Engineer: The target is a Retrotransposon Copia-like N-terminal domain-containing protein from the NPAAA clade: MTRNANAGAIAPPAPPPQDPSQIPENIYYVHPFDGPSSVSVSPVLTHSNYHDWARSMRRALGAKNKFDFVDGTIPVPIPFDPSYKAWSRCNMLVHSWIMNSVKESIAQSIIYLYYSF

The starting design is an 88-residue minibinder: DPYSLVLMFSQIIYDAITKSGLSPEEAKKEVAKQLEEEARSQGEITDNQKKAIQIILKALEQVLEEKKGEKVTKLDALGILAVQLANN

Computed backbone of the complex, before any changes:
Amino acid sequence: MTRNANAGAIAPPAPPPQDPSQIPENIYYVHPFDGPSSVSVSPVLTHSNYHDWARSMRRALGAKNKFDFVDGTIPVPIPFDPSYKAWSRCNMLVHSWIMNSVKESIAQSIIYLYYSF
Amino acid sequence: DPYSLVLMFSQIIYDAITKSGLSPEEAKKEVAKQLEEEARSQGEITDNQKKAIQIILKALEQVLEEKKGEKVTKLDALGILAVQLANN
């Protein structure tokens, strides 16, 4: 005798809370193929092209729905907030993409600044 | 890591510019104060740290000049800081 579930009697329980970064419409969503190296813009930042570079960078971040992390509209969650880890991953991802998009000599200057402090 | 430190400096620039009521001169003083406090937390301020502070203050000045009358973003602070590092 084969048993079939009766779908009409009981509503399923509510699902448990989810990691915000796994909900595609969430501001902290990160596509599975994105990582620290997945975005760069060309031409890279040089001493003389900030305005053109900034426009390209804005478009690249906007296409990934991540420009809000640099425009001041996303508050930093407190460390115990459930969203803190998701925010931190997005914040670091965005800054990695920005740093991928600078000329090598600028990247070297950043490293030398680090050793100065 | 080096990117974390540059992000911290760009955040200091961004915050000083975006606070309500700060004049350009007040923003420069605020950033200089914060940078000197950060450097002193590690001992006496070295010549390299003094040079780095001047580069960061030049970046602040450039953000203020180029974005006069416009919204400043964290991208502006970071990108212009990176340009000043390239020039110095």

Where do they meet?

Analyst: On a largely helical, hydrophobic surface. Binder helix 1 lies against target His95, Met99 and Ile110, helix 4 covers a patch including target Tyr50, Trp53 and Val70, and helices 1 to 3 surround the target's terminal Phe117. All structures and outcomes here are computational predictions, not measurements, and only experiments could confirm them.

Engineer: Each round mutates the template, the best binder so far. First come E38Y, A39V and K74L. In helix 2, Glu38 has no lasting contact and Ala39 touches target Phe117. In helix 4, Lys74 meets target Val70 through packing and a backbone hydrogen bond.

Analyst: The trio is favored by the calculation and becomes the template. Tyr38 and Val39 both rest against Phe117, while Leu74 keeps the Val70 contacts. Extra cover for the target's ring may help, but no mutation can be credited alone.

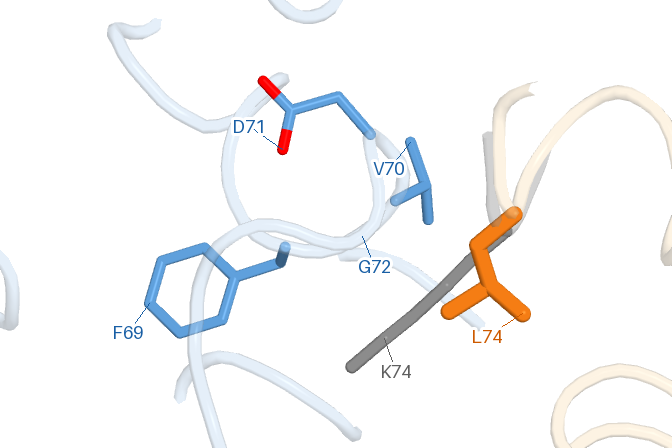
K74L beside target Val70 and Asp71, with the old side chain gray, the new one orange and target residues blue. The close-ups each come from a single predicted structure, whose polar contacts are dashed; the text counts only contacts that most of the models share.

Engineer: What about A52E? Ala52, in helix 3, also touches target Phe117.

Analyst: It scores level with the template, so Ala52 stays. Glu52 reaches target Leu113 as well as Phe117, perhaps offsetting the cost of a charge near hydrophobic groups.

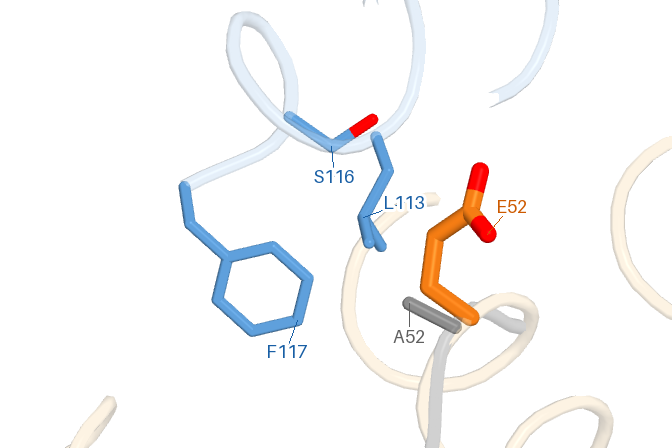
A52E with target Leu113, Ser116 and Phe117.

Engineer: D1F changes the binder's first residue, a loop aspartate that only grazes target Tyr114.

Analyst: The calculation is indifferent, and Asp1 remains. Phe1 finds target Met92, but binder Pro2 and Tyr3 lose target Ile111 and His95 respectively, so this looks like an even trade.

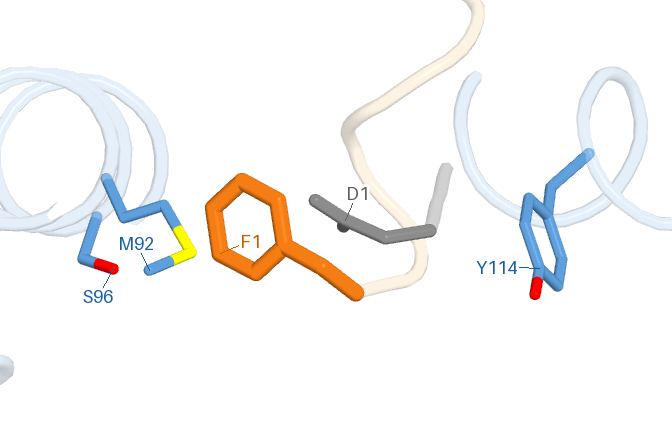
D1F with target Met92, Ser96 and Tyr114.

Engineer: Now Y38W, E66M and L75P together. Tyr38 touches target Phe117, and Glu66, in helix 3, hydrogen-bonds to target His51. Leu75, in helix 4, contacts target Trp53, Met57, Phe67 and Val70, with a backbone hydrogen bond to Val70.

Analyst: This scores far below the template and is dropped. Trp38 keeps Phe117, and Met66 swaps the hydrogen bond for packing against target Tyr50 and His51. Pro75 loses Trp53, Met57 and the backbone bond. Proline, short and lacking an amide hydrogen, is a plausible culprit, though its effect isn't isolated.

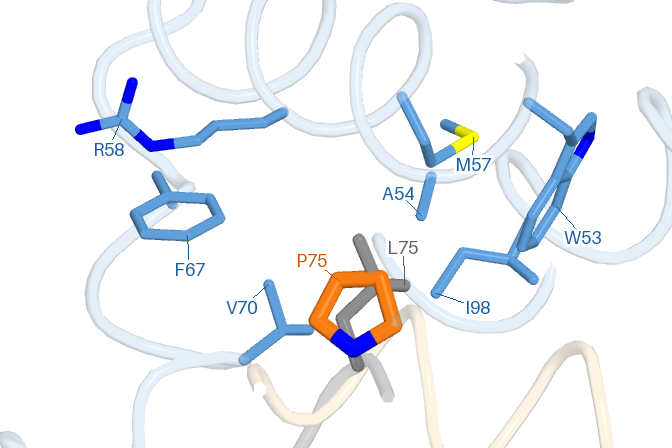
L75P with target Trp53, Met57, Phe67 and Val70.

Engineer: And N48Q? Asn48, in helix 3, brushes target Ser116.

Analyst: The result is a tie, leaving Asn48 in place. The longer glutamine hydrogen-bonds to target Tyr112, but such a bond may gain little over bonding to water.

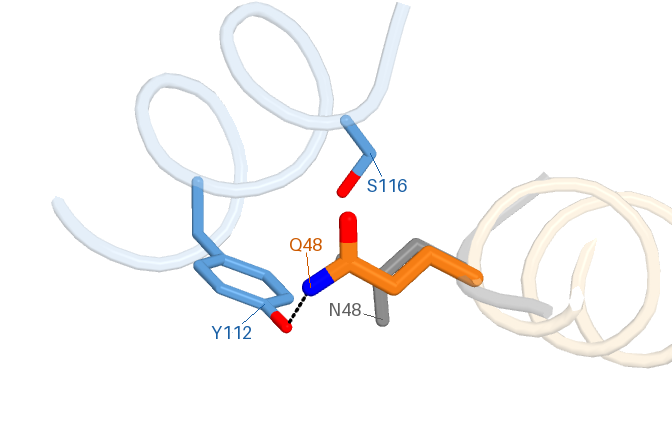
N48Q with target Tyr112 and Ser116.

Engineer: A82D is in helix 4, where Ala82 is in slight contact with target Leu45, Ile106 and Ile110.

Analyst: It is disfavored and set aside. Asp82 hydrogen-bonds to target His47 and presses against Leu45 and Ile106. Stripping water from a carboxylate among those nonpolar side chains probably costs more than the bond returns.

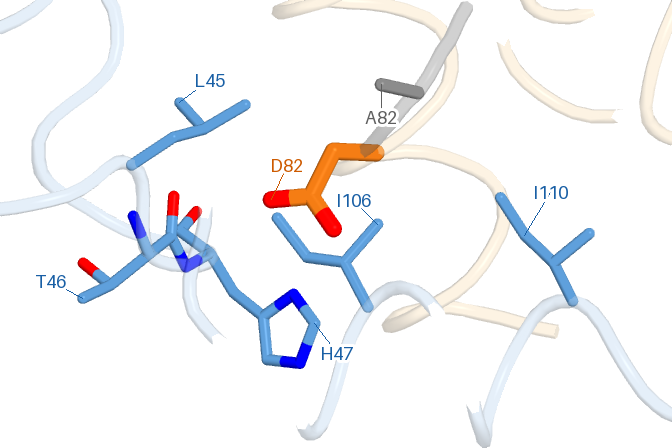
A82D with target Leu45, His47, Ile106 and Ile110.

Engineer: How does L75F fare alone? Leu75 still sits against target Trp53, Met57, Phe67 and Val70.

Analyst: It scores below the template, which keeps leucine. Phe75 holds those contacts and adds target Ala54, but binder Leu74 and Asp76 lose their hydrogen bonds to target Val70 and Tyr50. The ring may be bulky enough to displace this end of helix 4.

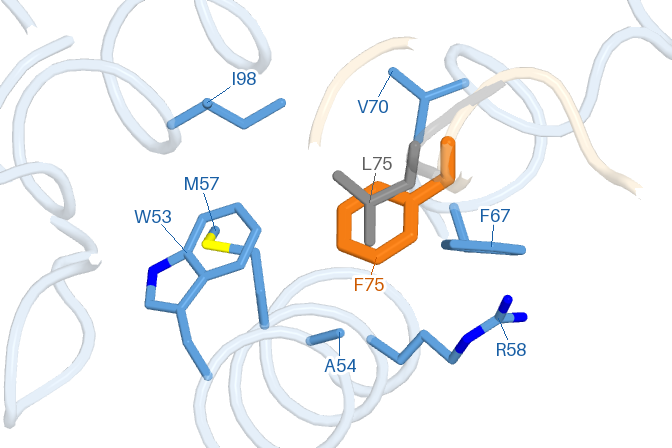
L75F with target Trp53, Ala54, Met57, Phe67 and Val70.

Engineer: L7F makes the same swap in helix 1, where Leu7 leans on target His95.

Analyst: The calculation favors it, and Phe7 joins the template. The ring keeps His95 and extends to target Ile98 and Met99, apparently covering hydrophobic surface that leucine cannot reach.

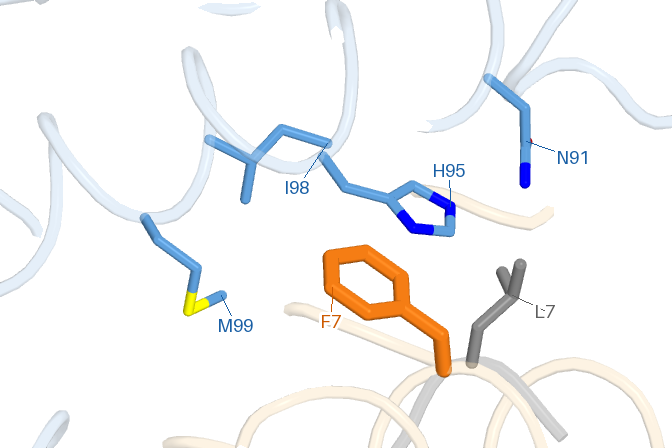
L7F with target His95, Ile98 and Met99.

Engineer: V39A restores the starting residue where Val39 now touches target Phe117.

Analyst: Alanine scores above valine and is carried forward. It still touches Phe117, so the contacts don't explain the gain. Alanine does suit helices better than branched valine, and the result suggests that the first round's benefit comes from its other mutations.

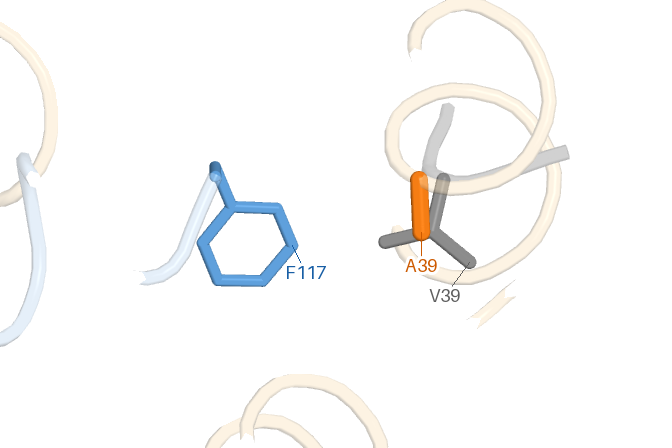
V39A beside target Phe117.

Engineer: Y38E is another reversion, replacing the tyrosine that rests on target Phe117.

Analyst: This one is disfavored, so Tyr38 stays. Glu38 hardly reaches Phe117, and binder Gln49 loses its hydrogen bond to the backbone of target Ser116. Tested alone, the tyrosine matters, probably through ring-to-ring packing.

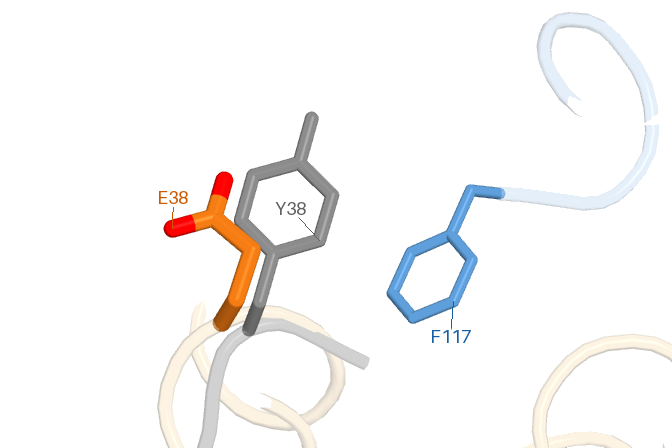
Y38E beside target Phe117.

Engineer: What happens with V83N? Val83, in helix 4, lies against target Leu45 and His47.

Analyst: It scores below the template and is discarded. Asn83 keeps His47 but loses Leu45, suggesting that a polar amide is a poor substitute for valine's methyl groups at this target loop.

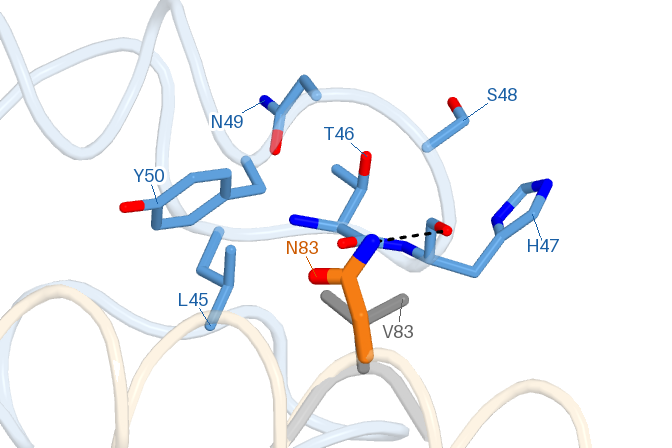
V83N with target Leu45, His47 and Tyr50.

Engineer: V6I enlarges a helix 1 side chain that contacts target Ile110.

Analyst: The calculation has no real preference, and Val6 is retained. Ile6 meets the same Ile110, so the added carbon seems to find little more to cover.

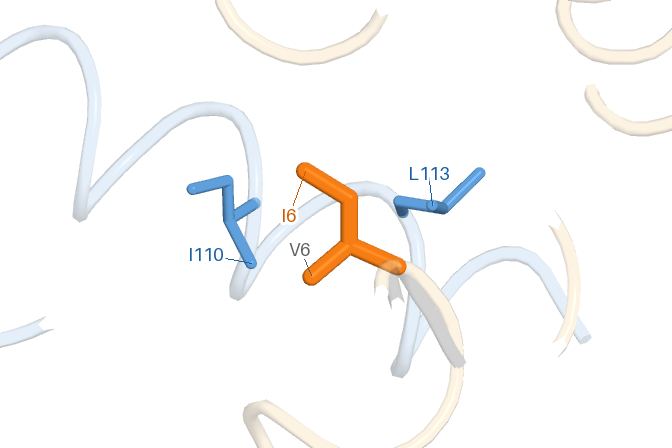
V6I with target Ile110 and Leu113.

Engineer: E66D shortens the acid that hydrogen-bonds to target His51.

Analyst: The two score about alike, and the template keeps Glu66. Asp66 preserves the bond and also nestles against His51, so either length appears to fit.

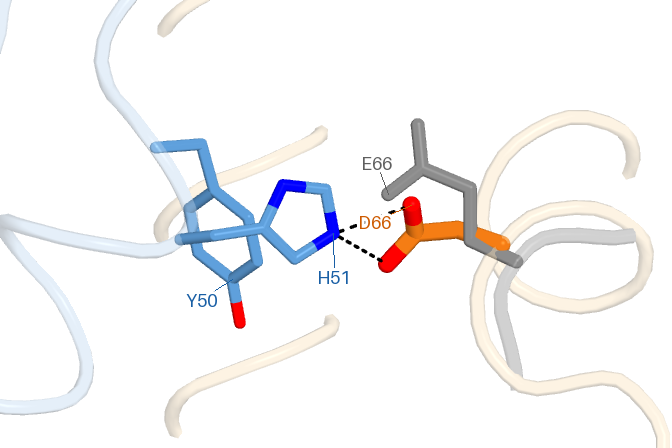
E66D with target Tyr50 and His51.

Engineer: Next is F9K. Phe9, in helix 1, contacts target Leu113 and Phe117.

Analyst: It is strongly disfavored and goes no further. Lys9 touches target Tyr114 and Phe117 and hydrogen-bonds to the Phe117 backbone, but loses Leu113. Binder Leu5 also loses Phe117, and binder Glu66 and Leu75 lose their hydrogen bonds. Putting a charge in this hydrophobic cluster likely unsettles the wider interface.

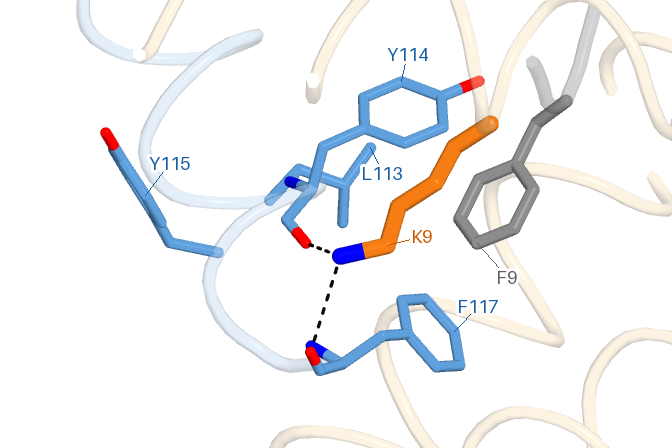
F9K with target Leu113, Tyr114 and Phe117.

Engineer: And L78F? Leu78, in helix 4, touches target Ile98.

Analyst: It scores on a par with the template, so Leu78 stays. Phe78 adds target Trp53, Met99, Val102 and Ile110, yet the wider reach brings no predicted benefit, and the contacts don't reveal why.

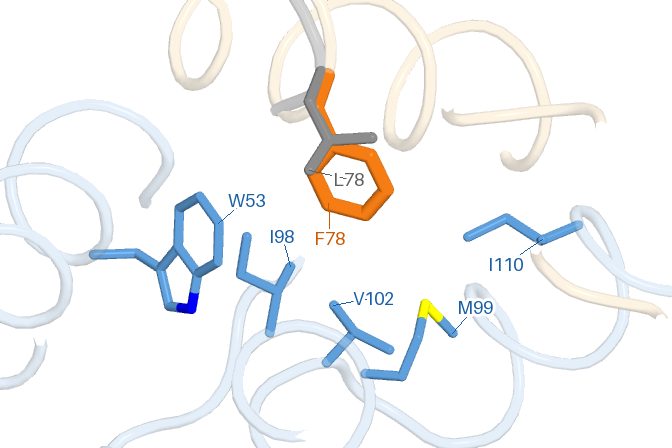
L78F with target Trp53, Ile98, Met99, Val102 and Ile110.

Engineer: Y38F removes the hydroxyl from the ring facing target Phe117.

Analyst: That is neutral in the calculation, and Tyr38 remains. Phe38 makes the same contact. Given the result with glutamate, the ring seems to be what counts.

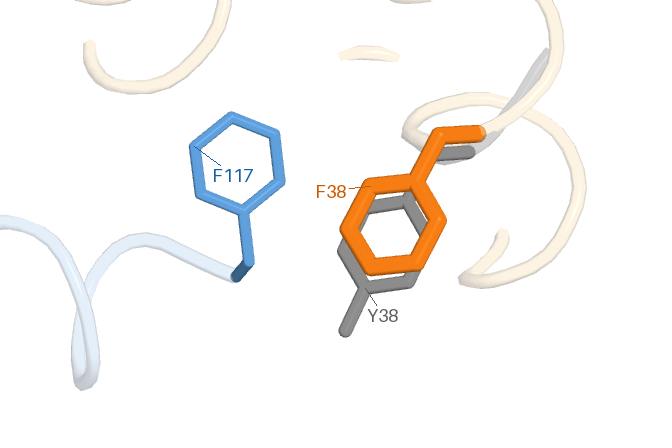
Y38F beside target Phe117.

Engineer: E66S puts a small, uncharged residue where Glu66 hydrogen-bonds to target His51.

Analyst: It scores much like the template, which is unchanged. Ser66 makes no lasting contact with the target, so the His51 bond appears dispensable.

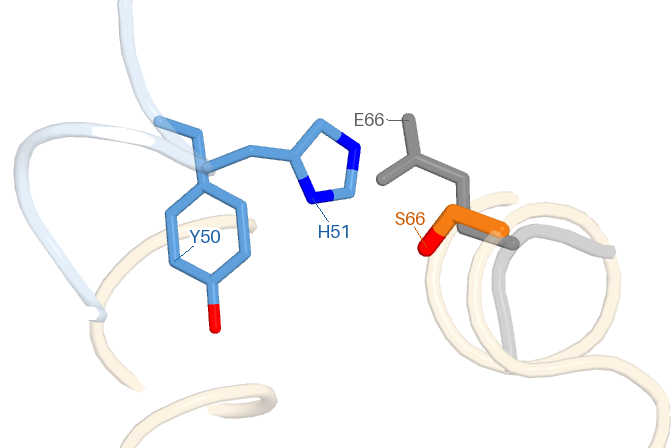
E66S with target Tyr50 and His51.

Engineer: What about L75I? Leu75 currently touches target Trp53, Ala54, Met57 and Val70, with its backbone bond to Val70.

Analyst: It is neither favored nor disfavored, and Leu75 stays. Ile75 lacks that bond but keeps the packing and adds target Arg58 and Leu61, while binder Lys67 comes near the like-charged Arg58. Gains and losses may cancel. Considering phenylalanine too, the pocket seems to suit an aliphatic side chain of leucine's size.

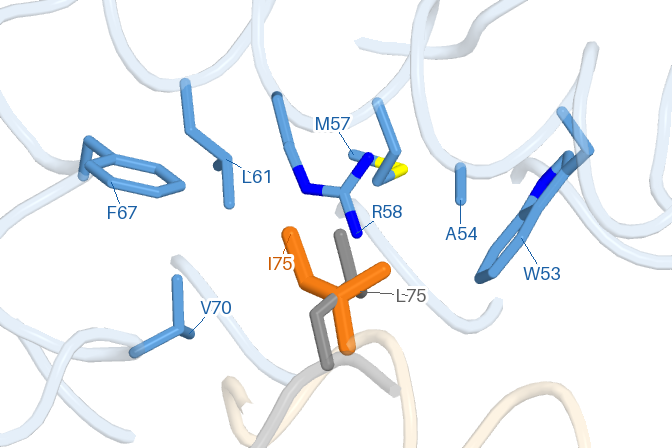
L75I with target Trp53, Met57, Arg58, Leu61 and Val70.

Engineer: Which design comes out best overall?

Analyst: The template reached with V39A, which carries L7F, E38Y and K74L relative to the start. It scores far above the starting design, with a confidently predicted interface, although K74L is never tested alone.

Its sequence is: DPYSLVFMFSQIIYDAITKSGLSPEEAKKEVAKQLEEYARSQGEITDNQKKAIQIILKALEQVLEEKKGEKVTLLDALGILAVQLANN

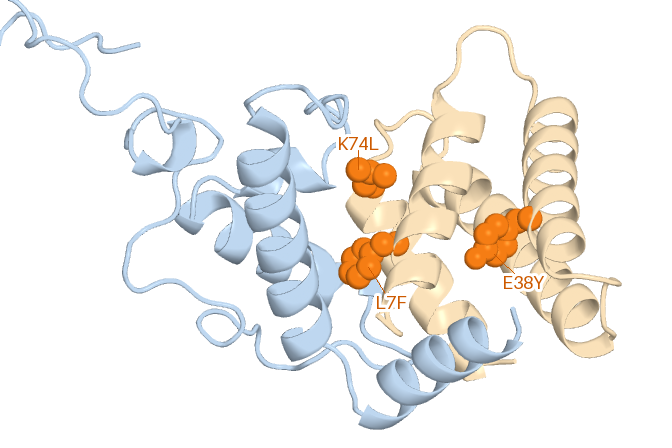
The final complex, with the target pale blue, the binder pale orange and side chains that differ from the start as orange spheres.

Engineer: So what does this target want from a binder?

Analyst: The predictions favor well-fitted hydrophobic side chains. Around target Leu113 and Phe117, that means phenylalanine at binder position 9, tyrosine or phenylalanine at 38, and alanine over valine at 39. Against target His95, Ile98 and Met99, they favor phenylalanine at binder position 7. On helix 4, they favor leucine or isoleucine at 75, facing target Trp53, Met57 and Val70, and valine at 83, facing target Leu45.

They disfavor lysine at binder position 9, acids at 38 and 82, asparagine at 83, and phenylalanine or possibly proline at 75. Positions 1, 6, 48, 52, 66 and 78 tolerate the single mutations tried. An extra hydrogen bond or a wider spread of contacts is not enough by itself to improve predicted binding.